The binder covers a surface of its target, a PH domain-containing protein from an uncultured Methanobacterium, that runs from a helix near the N-terminus across several strands and their loops. Aromatic and aliphatic side chains lie there among charged ones. The binder is a nanobody, numbered sequentially along its chain rather than by an antibody scheme. All structures and binding effects described here are computed, not measured.

Target sequence: MEKENLNKTDEIRKKEIANGIFRAYNVNNRLKNSTLTFQENSLLAVTDAHVLSKKREENNIPYSSIRSFKVHEQGLGKVVEIKTAAKNYKFHLFNTKAFVEFLNKKIK

Starting nanobody: EVQLVESGGGQVETGGSLRLSCQASGSTSRIFFMAWFRQRPGKEREFVATIFSYNGRTTYGSSVKGRFTISRDNAKSTVYLQMNSLKPEDTAVYYCYAWTEYRDSWGQGTQVTVSS

This is the structural model for those sequences.
């Protein structure tokens, strides 16, 4: 039973990543949970304004607007920094290799 | 998945102190942050304090800032809430919260009662 539950969790995680869906923490803002979704022309960040709030903040980051990105692989976790003309986004992620693979495919 | 167990609640007089503990178990390596929330009688659940795994920074609700301190023992997967200078309005059920790569998790809550 416990092995089956662990395998189910692993499969759900694999399916999300395969579909370009990543959980992240937006380190630029207080207490904000984010889901990052790779869409055809943009990276969509859906972020709660507060963990108990029903208000949601959406940030549509067109791939064409991305000037550069950097991965901080040291410290207390992996942080992807995405620089655009308008904003500098910082997201704490755990599946950074897969995230970068998706991002590279889209911004080239 | 992460399971959270709070402890350390109880009854204390105004001006007193309590230390709450929250032990996380399960898939604790994928926690983005842990936090404390509380629900005062007749009120909605409200934010108390957060500690972030990314950089260890902490944030506090305005009503507890300067009196409460959140801290973490990574080796024990445990987060603490030191509550000093307690007031009757701090009476509430205190909940531990973890936001992880998989899903959010809530503890069962621990009652804190501050008497006059």
């Amino acid at each position: 039973m416990e092995k089956e539950n662990l395998n189910k969790t692993d499969e759900i995680r694999k399916k999300e990543i395969a579909n370009g869906i990543f959980r992240a923490y937006n380190v630029n803002n207080r207490l904000k949970n984010s889901t990052l979704t790779f869409q055809e022309n943009s990276l969509l960040a859906v972020t709660d304004a507060h963990v108990l709030s029903k208000k949601r903040e959406e940030n549509n980051i067109p791939y064409s607007s991305i000037r550069s990105f950097k991965v901080h692989e040291q410290g207390l976790g992996k942080v992807v920094e995405i620089k655009t003309a308008a904003k500098n986004y910082k997201f704490h992620l755990f599946n950074t290799k897969a995230f970068v693979e998706f991002l590279n495919k889209k911004i080239k | 998945e992460v399971q959270l167990v709070e402890s350390g609640g109880g009854q204390v007089e105004t001006g007193g102190s309590l230390r709450l503990s929250c032990q996380a178990s399960g898939s604790t390596s994928r926690i983005f942050f842990m936090a404390w929330f509380r629900q005062r009688p007749g009120k909605e659940r409200e934010f108390v304090a957060t500690i972030f795994s990314y950089n260890g920074r902490t944030t506090y609700g305005s009503s507890v800032k300067g009196r409460f301190t959140i801290s973490r023992d990574n080796a024990k997967s445990t987060v603490y809430l030191q509550m000093n200078s307690l007031k009757p309005e701090d009476t509430a059920v205190y909940y531990c919260y973890a936001w992880t790569e998989y899903r959010d998790s809530w503890g069962q809550g621990t009652q804190v009662t501050v008497s006059s």

Each trial modifies the parent sequence, the best design up to that point. Substitutions always refer to the binder.

The first trial pairs Tyr54→Leu in CDR2 with Tyr97→Arg in CDR3, and the thing to know is that the predicted interaction weakens. In the parent, Tyr54 rests on the target's Val27, Val79 and His92, and Tyr97 on its Val51. The variant has no reliable pose, so we cannot tell which lost ring matters.

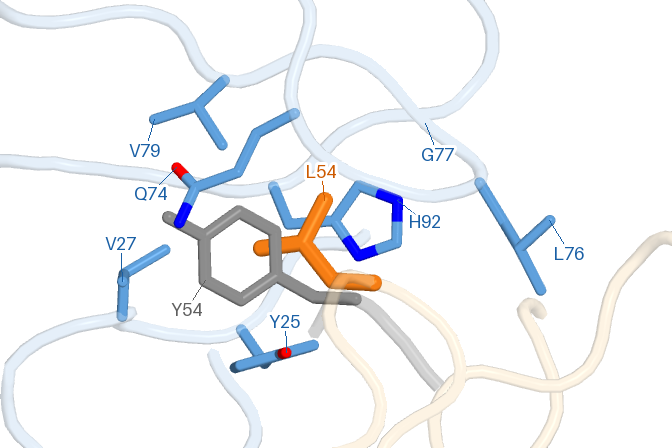
Tyr54→Leu near target Val27, Val79 and His92, with the old side chain gray, the new one orange and target residues blue. Here and below, any dashes link polar atoms that lie close in one sampled model; the text counts only contacts that most of the models share.

Adding Trp99→Arg to CDR3 should make predicted binding much tighter. Both side chains lie against target Asn33, but arginine brings a positive charge near target Asp48, and later models show a salt bridge there, a likely source of the gain. Binder Arg30 also gains a hydrogen bond to target Asn95. This variant becomes the parent sequence.

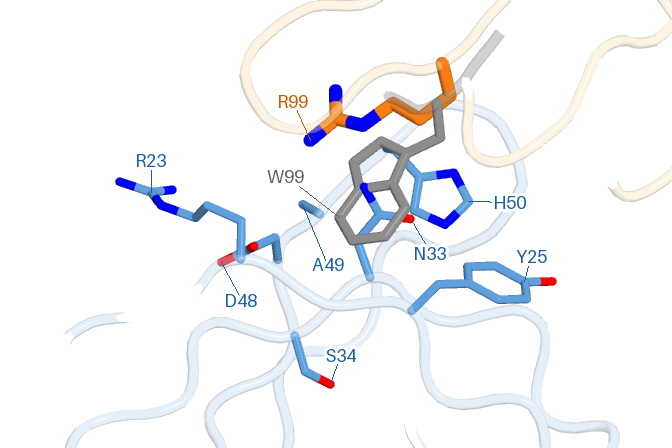
Trp99→Arg beside target Asn33 and Asp48.

In simulations of the complex, the variant with Tyr54→Trp and, in CDR3, Tyr102→Phe is predicted to bind less favorably than the parent. Tryptophan keeps the old contacts and adds target Gln74. Phenylalanine stays on the target helix but lacks the hydroxyl that bonded to its Glu16, a plausible cost, though the two changes are not separated.

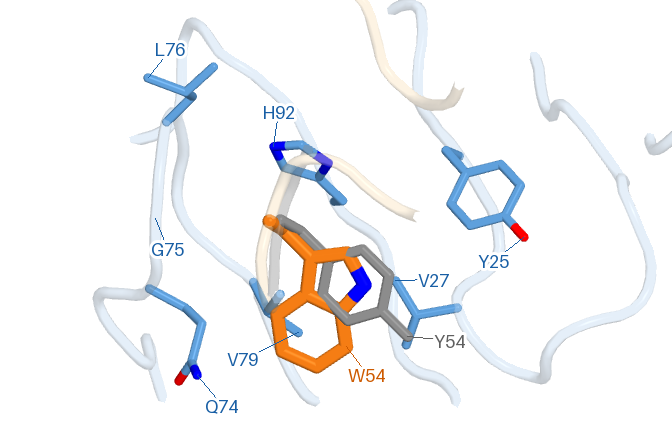
Tyr54→Trp among target Val27, Gln74, Val79 and His92.

According to the structural model, Ser27→Tyr in CDR1 with Arg57→Gln in CDR2 decreases binding. Tyrosine settles against target Leu6, which serine only grazed, and position 57 makes no lasting contact either way. These contacts do not explain the decline.

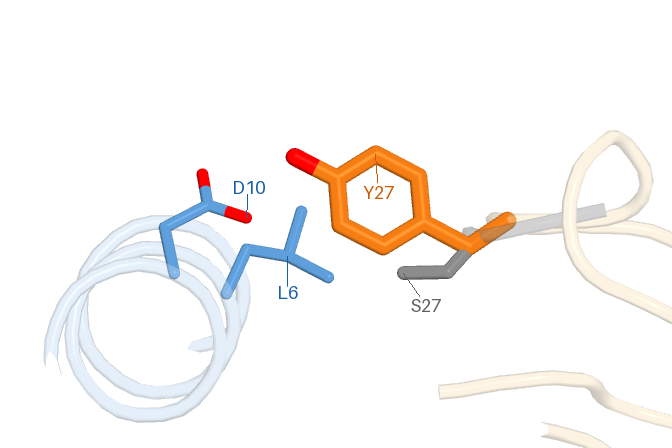
Ser27→Tyr near target Leu6 and Asp10.

The variant with Ile31→Leu in CDR1 and Asp104→Arg in CDR3 shows better predicted binding. Position 31 only brushes target Phe94, before and after. Asp104 had no stable partner, whereas arginine forms a salt bridge with target Asp48 and a hydrogen bond to the target backbone at Val51. Reversing the charge near an acid is the likelier explanation, although it is not tested alone. Both substitutions enter the parent sequence.

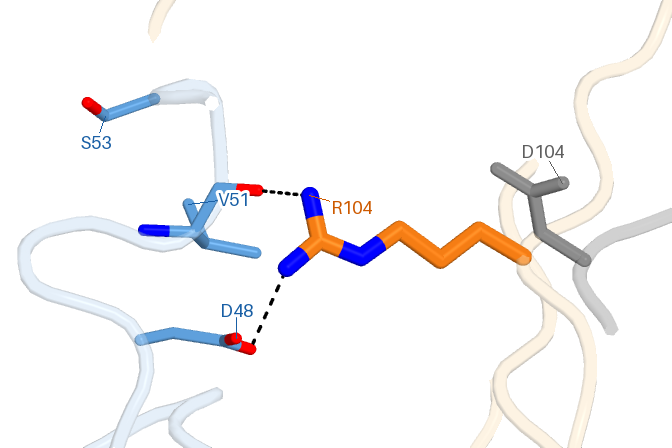
Asp104→Arg with target Asp48, Val51 and Ser53.

With Arg99→Ser and Arg104→Lys in place, the binder is expected to bind about as well as before. Ser99 gives up the salt bridge to target Asp48 but hydrogen-bonds to target Asn33, while Lys104 keeps its own bridge and loses the backbone bond. One positive partner for Asp48 may be enough. The parent stays.

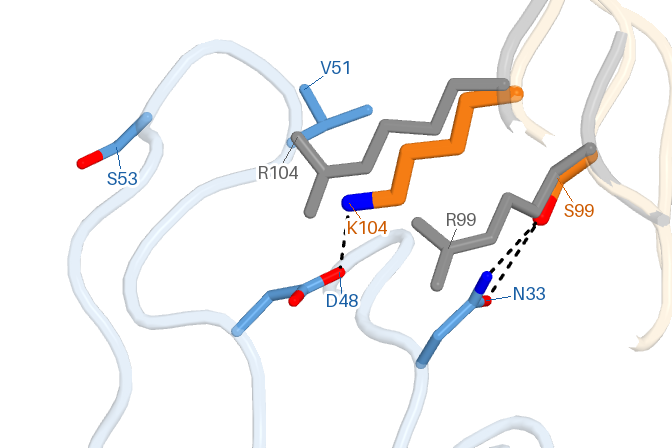
Arg99→Ser and Arg104→Lys around target Asn33 and Asp48.

The thing to know about Phe32→Leu, in CDR1, is that it greatly weakens the predicted interaction. The phenylalanine sits among target Ala24, Tyr25, Asn33, His92 and Phe94, and with leucine no dependable pose emerges. A smaller, branched side chain probably cannot replace a flat ring in this aromatic site.

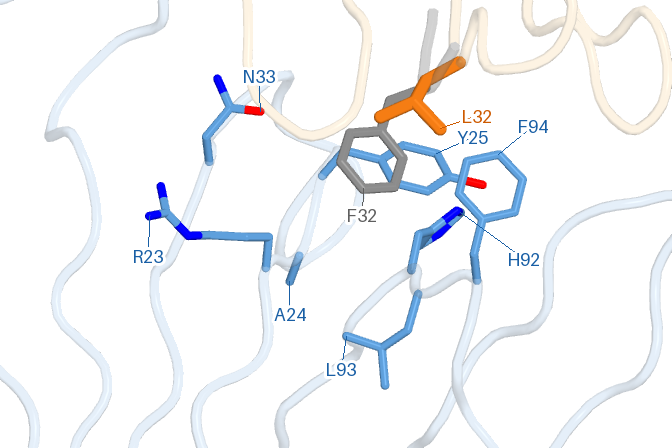
Phe32→Leu amid target Ala24, Tyr25, His92 and Phe94.

Introducing Tyr54→Asp is expected to make binding much weaker. Tyrosine lay against target Gln74, Val79 and His92, with a backbone hydrogen bond to Leu76; aspartate reaches only target Gly77. The pose shifts, and binder Phe32 loses part of its seat. A short, charged group seems ill suited to this partly nonpolar patch.

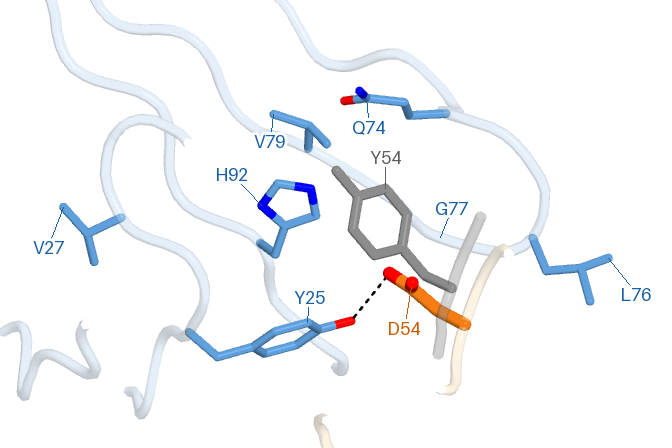
Tyr54→Asp near target Gln74, Gly77, Val79 and His92.

In simulations, the variant with Ser29→Glu in CDR1 and Arg104→Ile is predicted to bind far less favorably. Position 29 remains at the fringe, near target Phe94, while isoleucine loses both the salt bridge to target Asp48 and the backbone bond. Since the variant with lysine here held up, the missing charge is a reasonable suspect, though Glu29 may contribute.

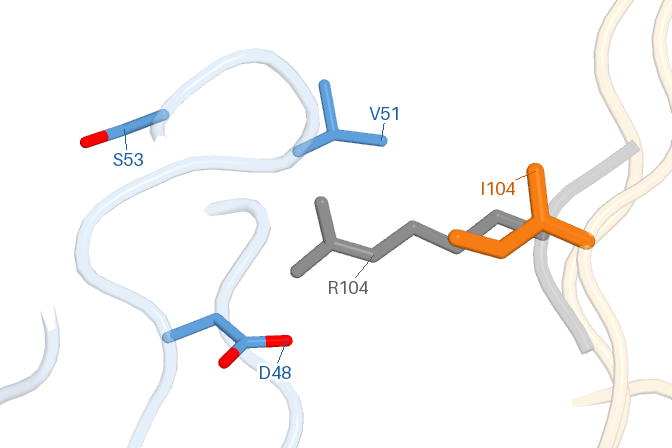
Arg104→Ile by target Asp48, Val51 and Ser53.

According to the model, Thr50→Gln in CDR2 leaves binding essentially unaffected. Glutamine leans on target Leu31 as threonine did, and a new hydrogen bond from the backbone of binder Tyr60 to target Arg30 brings no evident benefit. Threonine is retained.

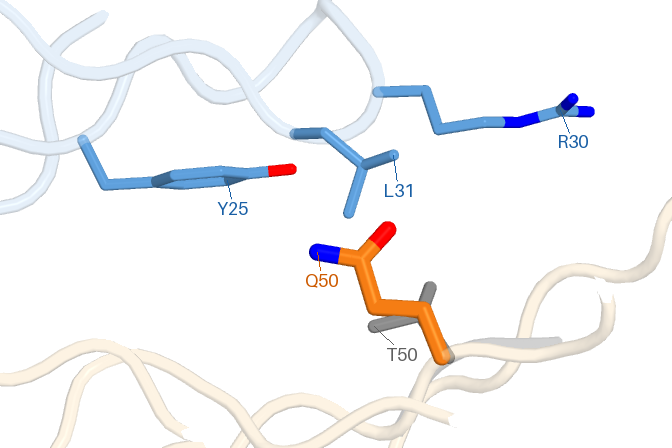
Thr50→Gln beside target Arg30 and Leu31.

The Thr50→Ile variant shows poorer predicted binding. Although more hydrophobic, isoleucine makes only glancing contact with target Leu31. Binder Arg104 also loses its backbone bond and Trp106 its contact with target Leu52, suggesting that the bulkier branch disturbs the surrounding fit.

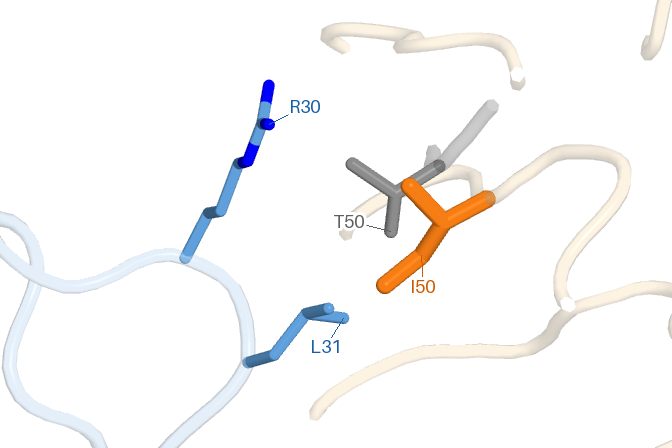
Thr50→Ile beside target Arg30 and Leu31.

With Ser29→Ile and Phe32→Tyr in place, the binder is expected to bind much worse. Ile29 loses serine's light touch on target Phe94, while Tyr32 keeps the ring's contacts and adds a hydrogen bond to the target backbone at Arg23. Burying a hydroxyl may be costly, but the contacts neither explain so large a drop nor assign it to either substitution.

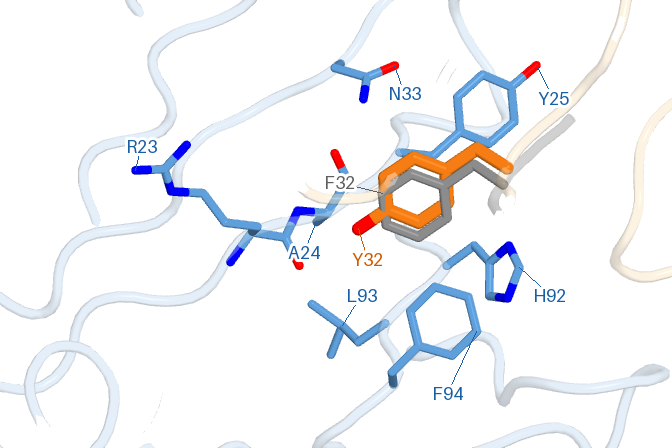
Phe32→Tyr among target Arg23, Tyr25, His92 and Phe94.

The thing to know about Arg30→Ser, in CDR1, is that it weakens the predicted interaction. Serine still touches target Phe94 and removes a positive charge from beside target Arg13, but it gives up packing on that arginine and the hydrogen bond to target Asn95. In this parent, the losses apparently outweigh the relief.

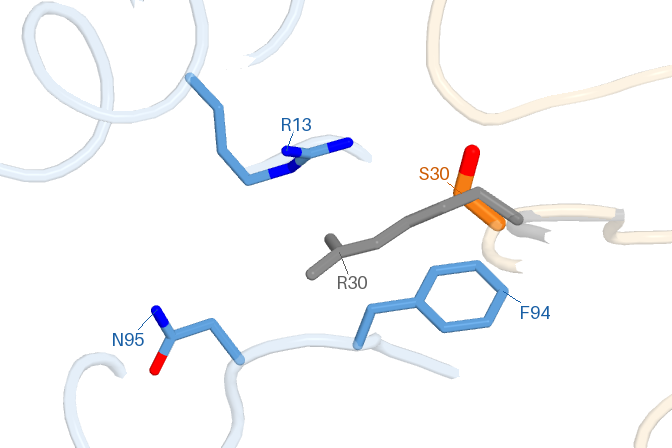
Arg30→Ser near target Arg13, Phe94 and Asn95.

Adding Arg30→Pro and Phe33→Leu, both in CDR1, should make predicted binding much weaker. No trustworthy pose remains. Proline cannot reproduce arginine's bond to target Asn95 and may distort the loop, while leucine removes a ring that lay on target Tyr25 and Leu31. Either could be responsible.

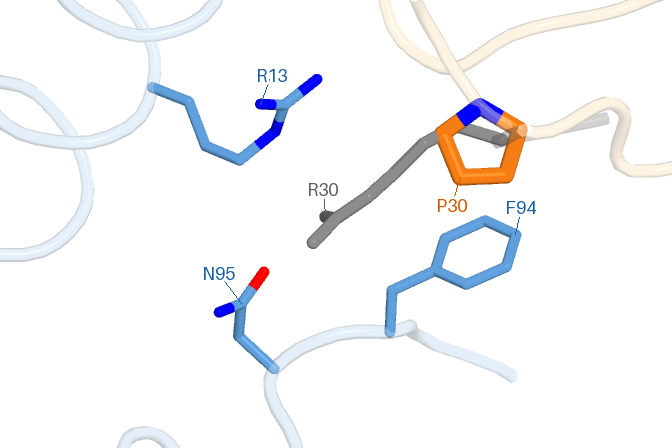
Arg30→Pro, overlaid on the earlier design's pose, near target Arg13, Phe94 and Asn95.

In simulations, the CDR2 variant Phe52→Asp is predicted to bind far less favorably than the parent. Contact with target Tyr25 gives way to contact with target Leu31, a poor neighbor for a carboxylate. More distant interactions go too, including the bridge from binder Arg104 to target Asp48, so nonpolar packing here may steady the whole interface.

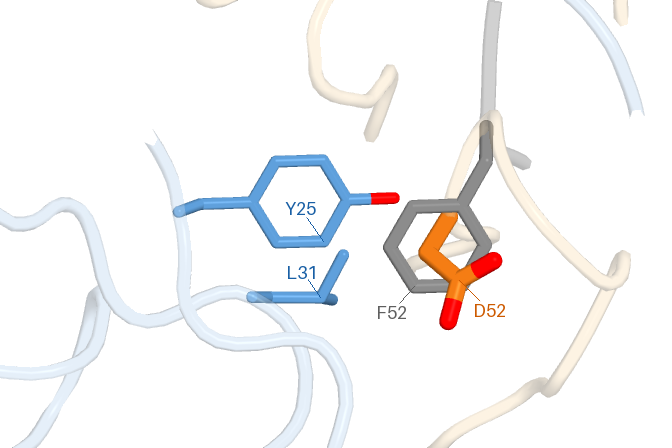
Phe52→Asp near target Tyr25 and Leu31.

According to the model, Arg30→Lys with Phe32→Ile sharply decreases binding. The variant finds no convincing pose. Lysine preserves the charge near target Arg13, but isoleucine takes the ring away from target Tyr25, His92 and Phe94. This echoes the leucine trial at position 32, without clearing the lysine of a role.

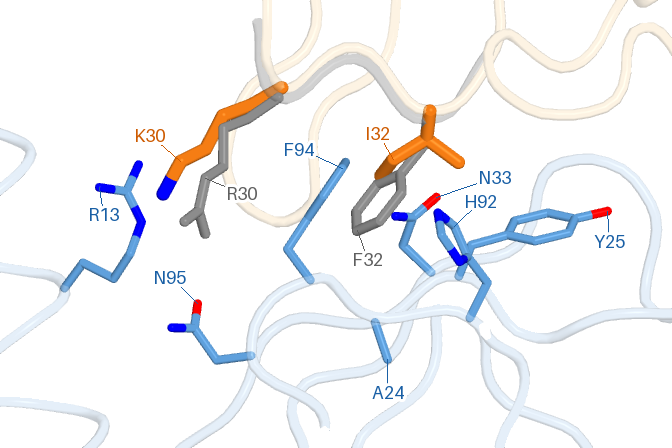
Arg30→Lys and Phe32→Ile, overlaid on the earlier design's pose, near target Arg13, Tyr25, His92 and Phe94.

The variant combining Arg30→Ser and Phe52→Leu shows better predicted binding. Ser30 again keeps only target Phe94, leucine takes over the packing on target Tyr25, and binder Thr59 gains contact with target Arg30. Because Arg30→Ser alone set this same parent back, the leucine makes the difference, perhaps by letting CDR2 settle more comfortably. Whether it needs the serine is untested. Both are carried forward.

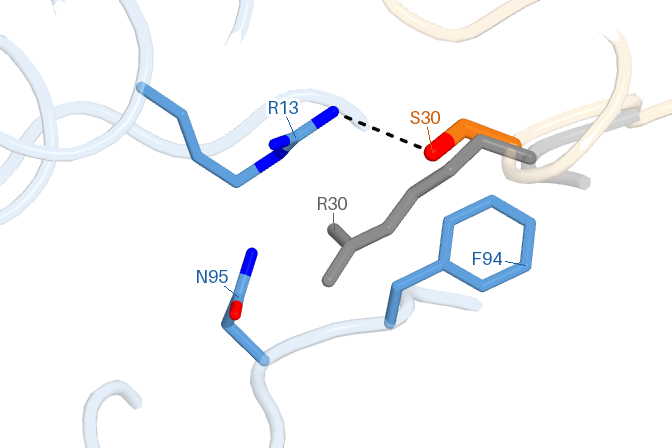
Arg30→Ser near target Arg13, Phe94 and Asn95.

With Arg57→Ser in place, the binder is expected to bind much the same. Neither side chain holds a contact with the target, consistent with a CDR2 position outside the interface. The parent is unchanged.

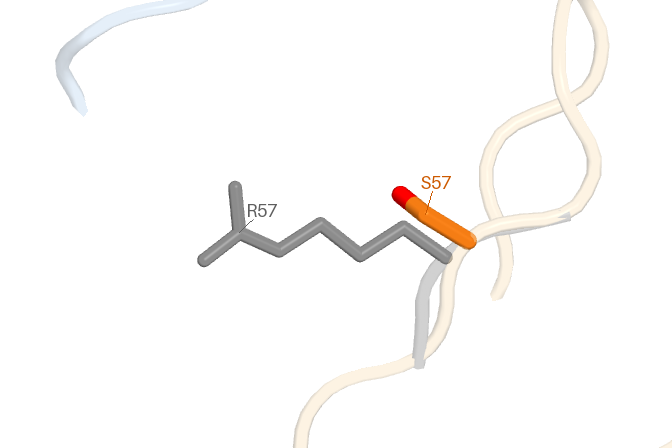
Arg57→Ser, with no target residue close enough to draw.

The thing to know about Tyr102→Ile is that it greatly weakens the predicted interaction. Tyrosine spans Thr9, Ile12, Arg13 and Glu16 on the target helix, hydrogen-bonds to Glu16 and touches target Arg23. Isoleucine retains only Thr9 and Arg23, presumably lacking the reach and the hydroxyl for the rest.

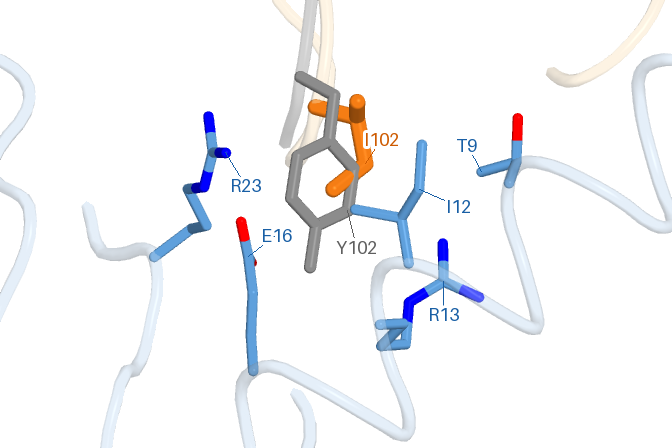
Tyr102→Ile against target Thr9, Ile12, Arg13, Glu16 and Arg23.

The best design overall carries Arg30→Ser, Ile31→Leu, Phe52→Leu, Trp99→Arg and Asp104→Arg. Its modelled interface is confident, and it is predicted to bind far better than the starting nanobody.

Final nanobody: EVQLVESGGGQVETGGSLRLSCQASGSTSSLFFMAWFRQRPGKEREFVATILSYNGRTTYGSSVKGRFTISRDNAKSTVYLQMNSLKPEDTAVYYCYARTEYRRSWGQGTQVTVSS

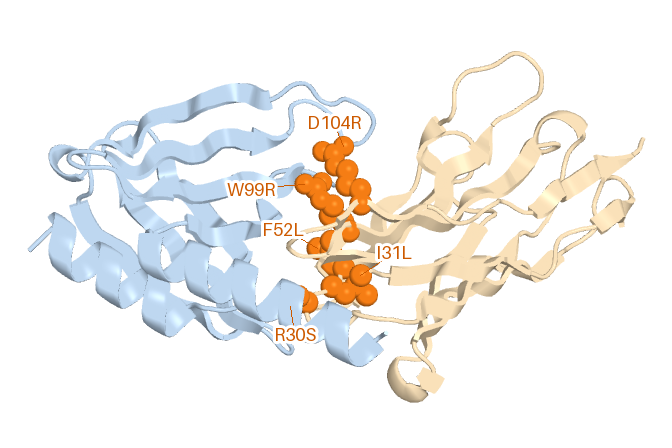
The final complex, with the target pale blue, the binder pale orange and side chains that differ from the start as orange spheres.

The predictions favor a binder that brings rings to three places: Phe32 among target Tyr25, His92 and Phe94, Tyr54 against target Val79 and His92, and Tyr102 along the helix, its hydroxyl reaching target Glu16. They favor positive charge facing target Asp48, supplied by arginines at binder positions 99 and 104, although serine and lysine together serve about as well. Binder position 52 suits a nonpolar side chain on target Tyr25, with leucine preferred when position 30 is serine. Position 50 accepts threonine or glutamine, and position 57 tolerates serine.

The models argue against aliphatic replacements for the rings at 32 and 102, aspartate at 52 or 54, isoleucine at 50 and, less certainly, loss of the positive charge at 104. They also caution against counting on an added contact, since several variants gain one and still fare worse.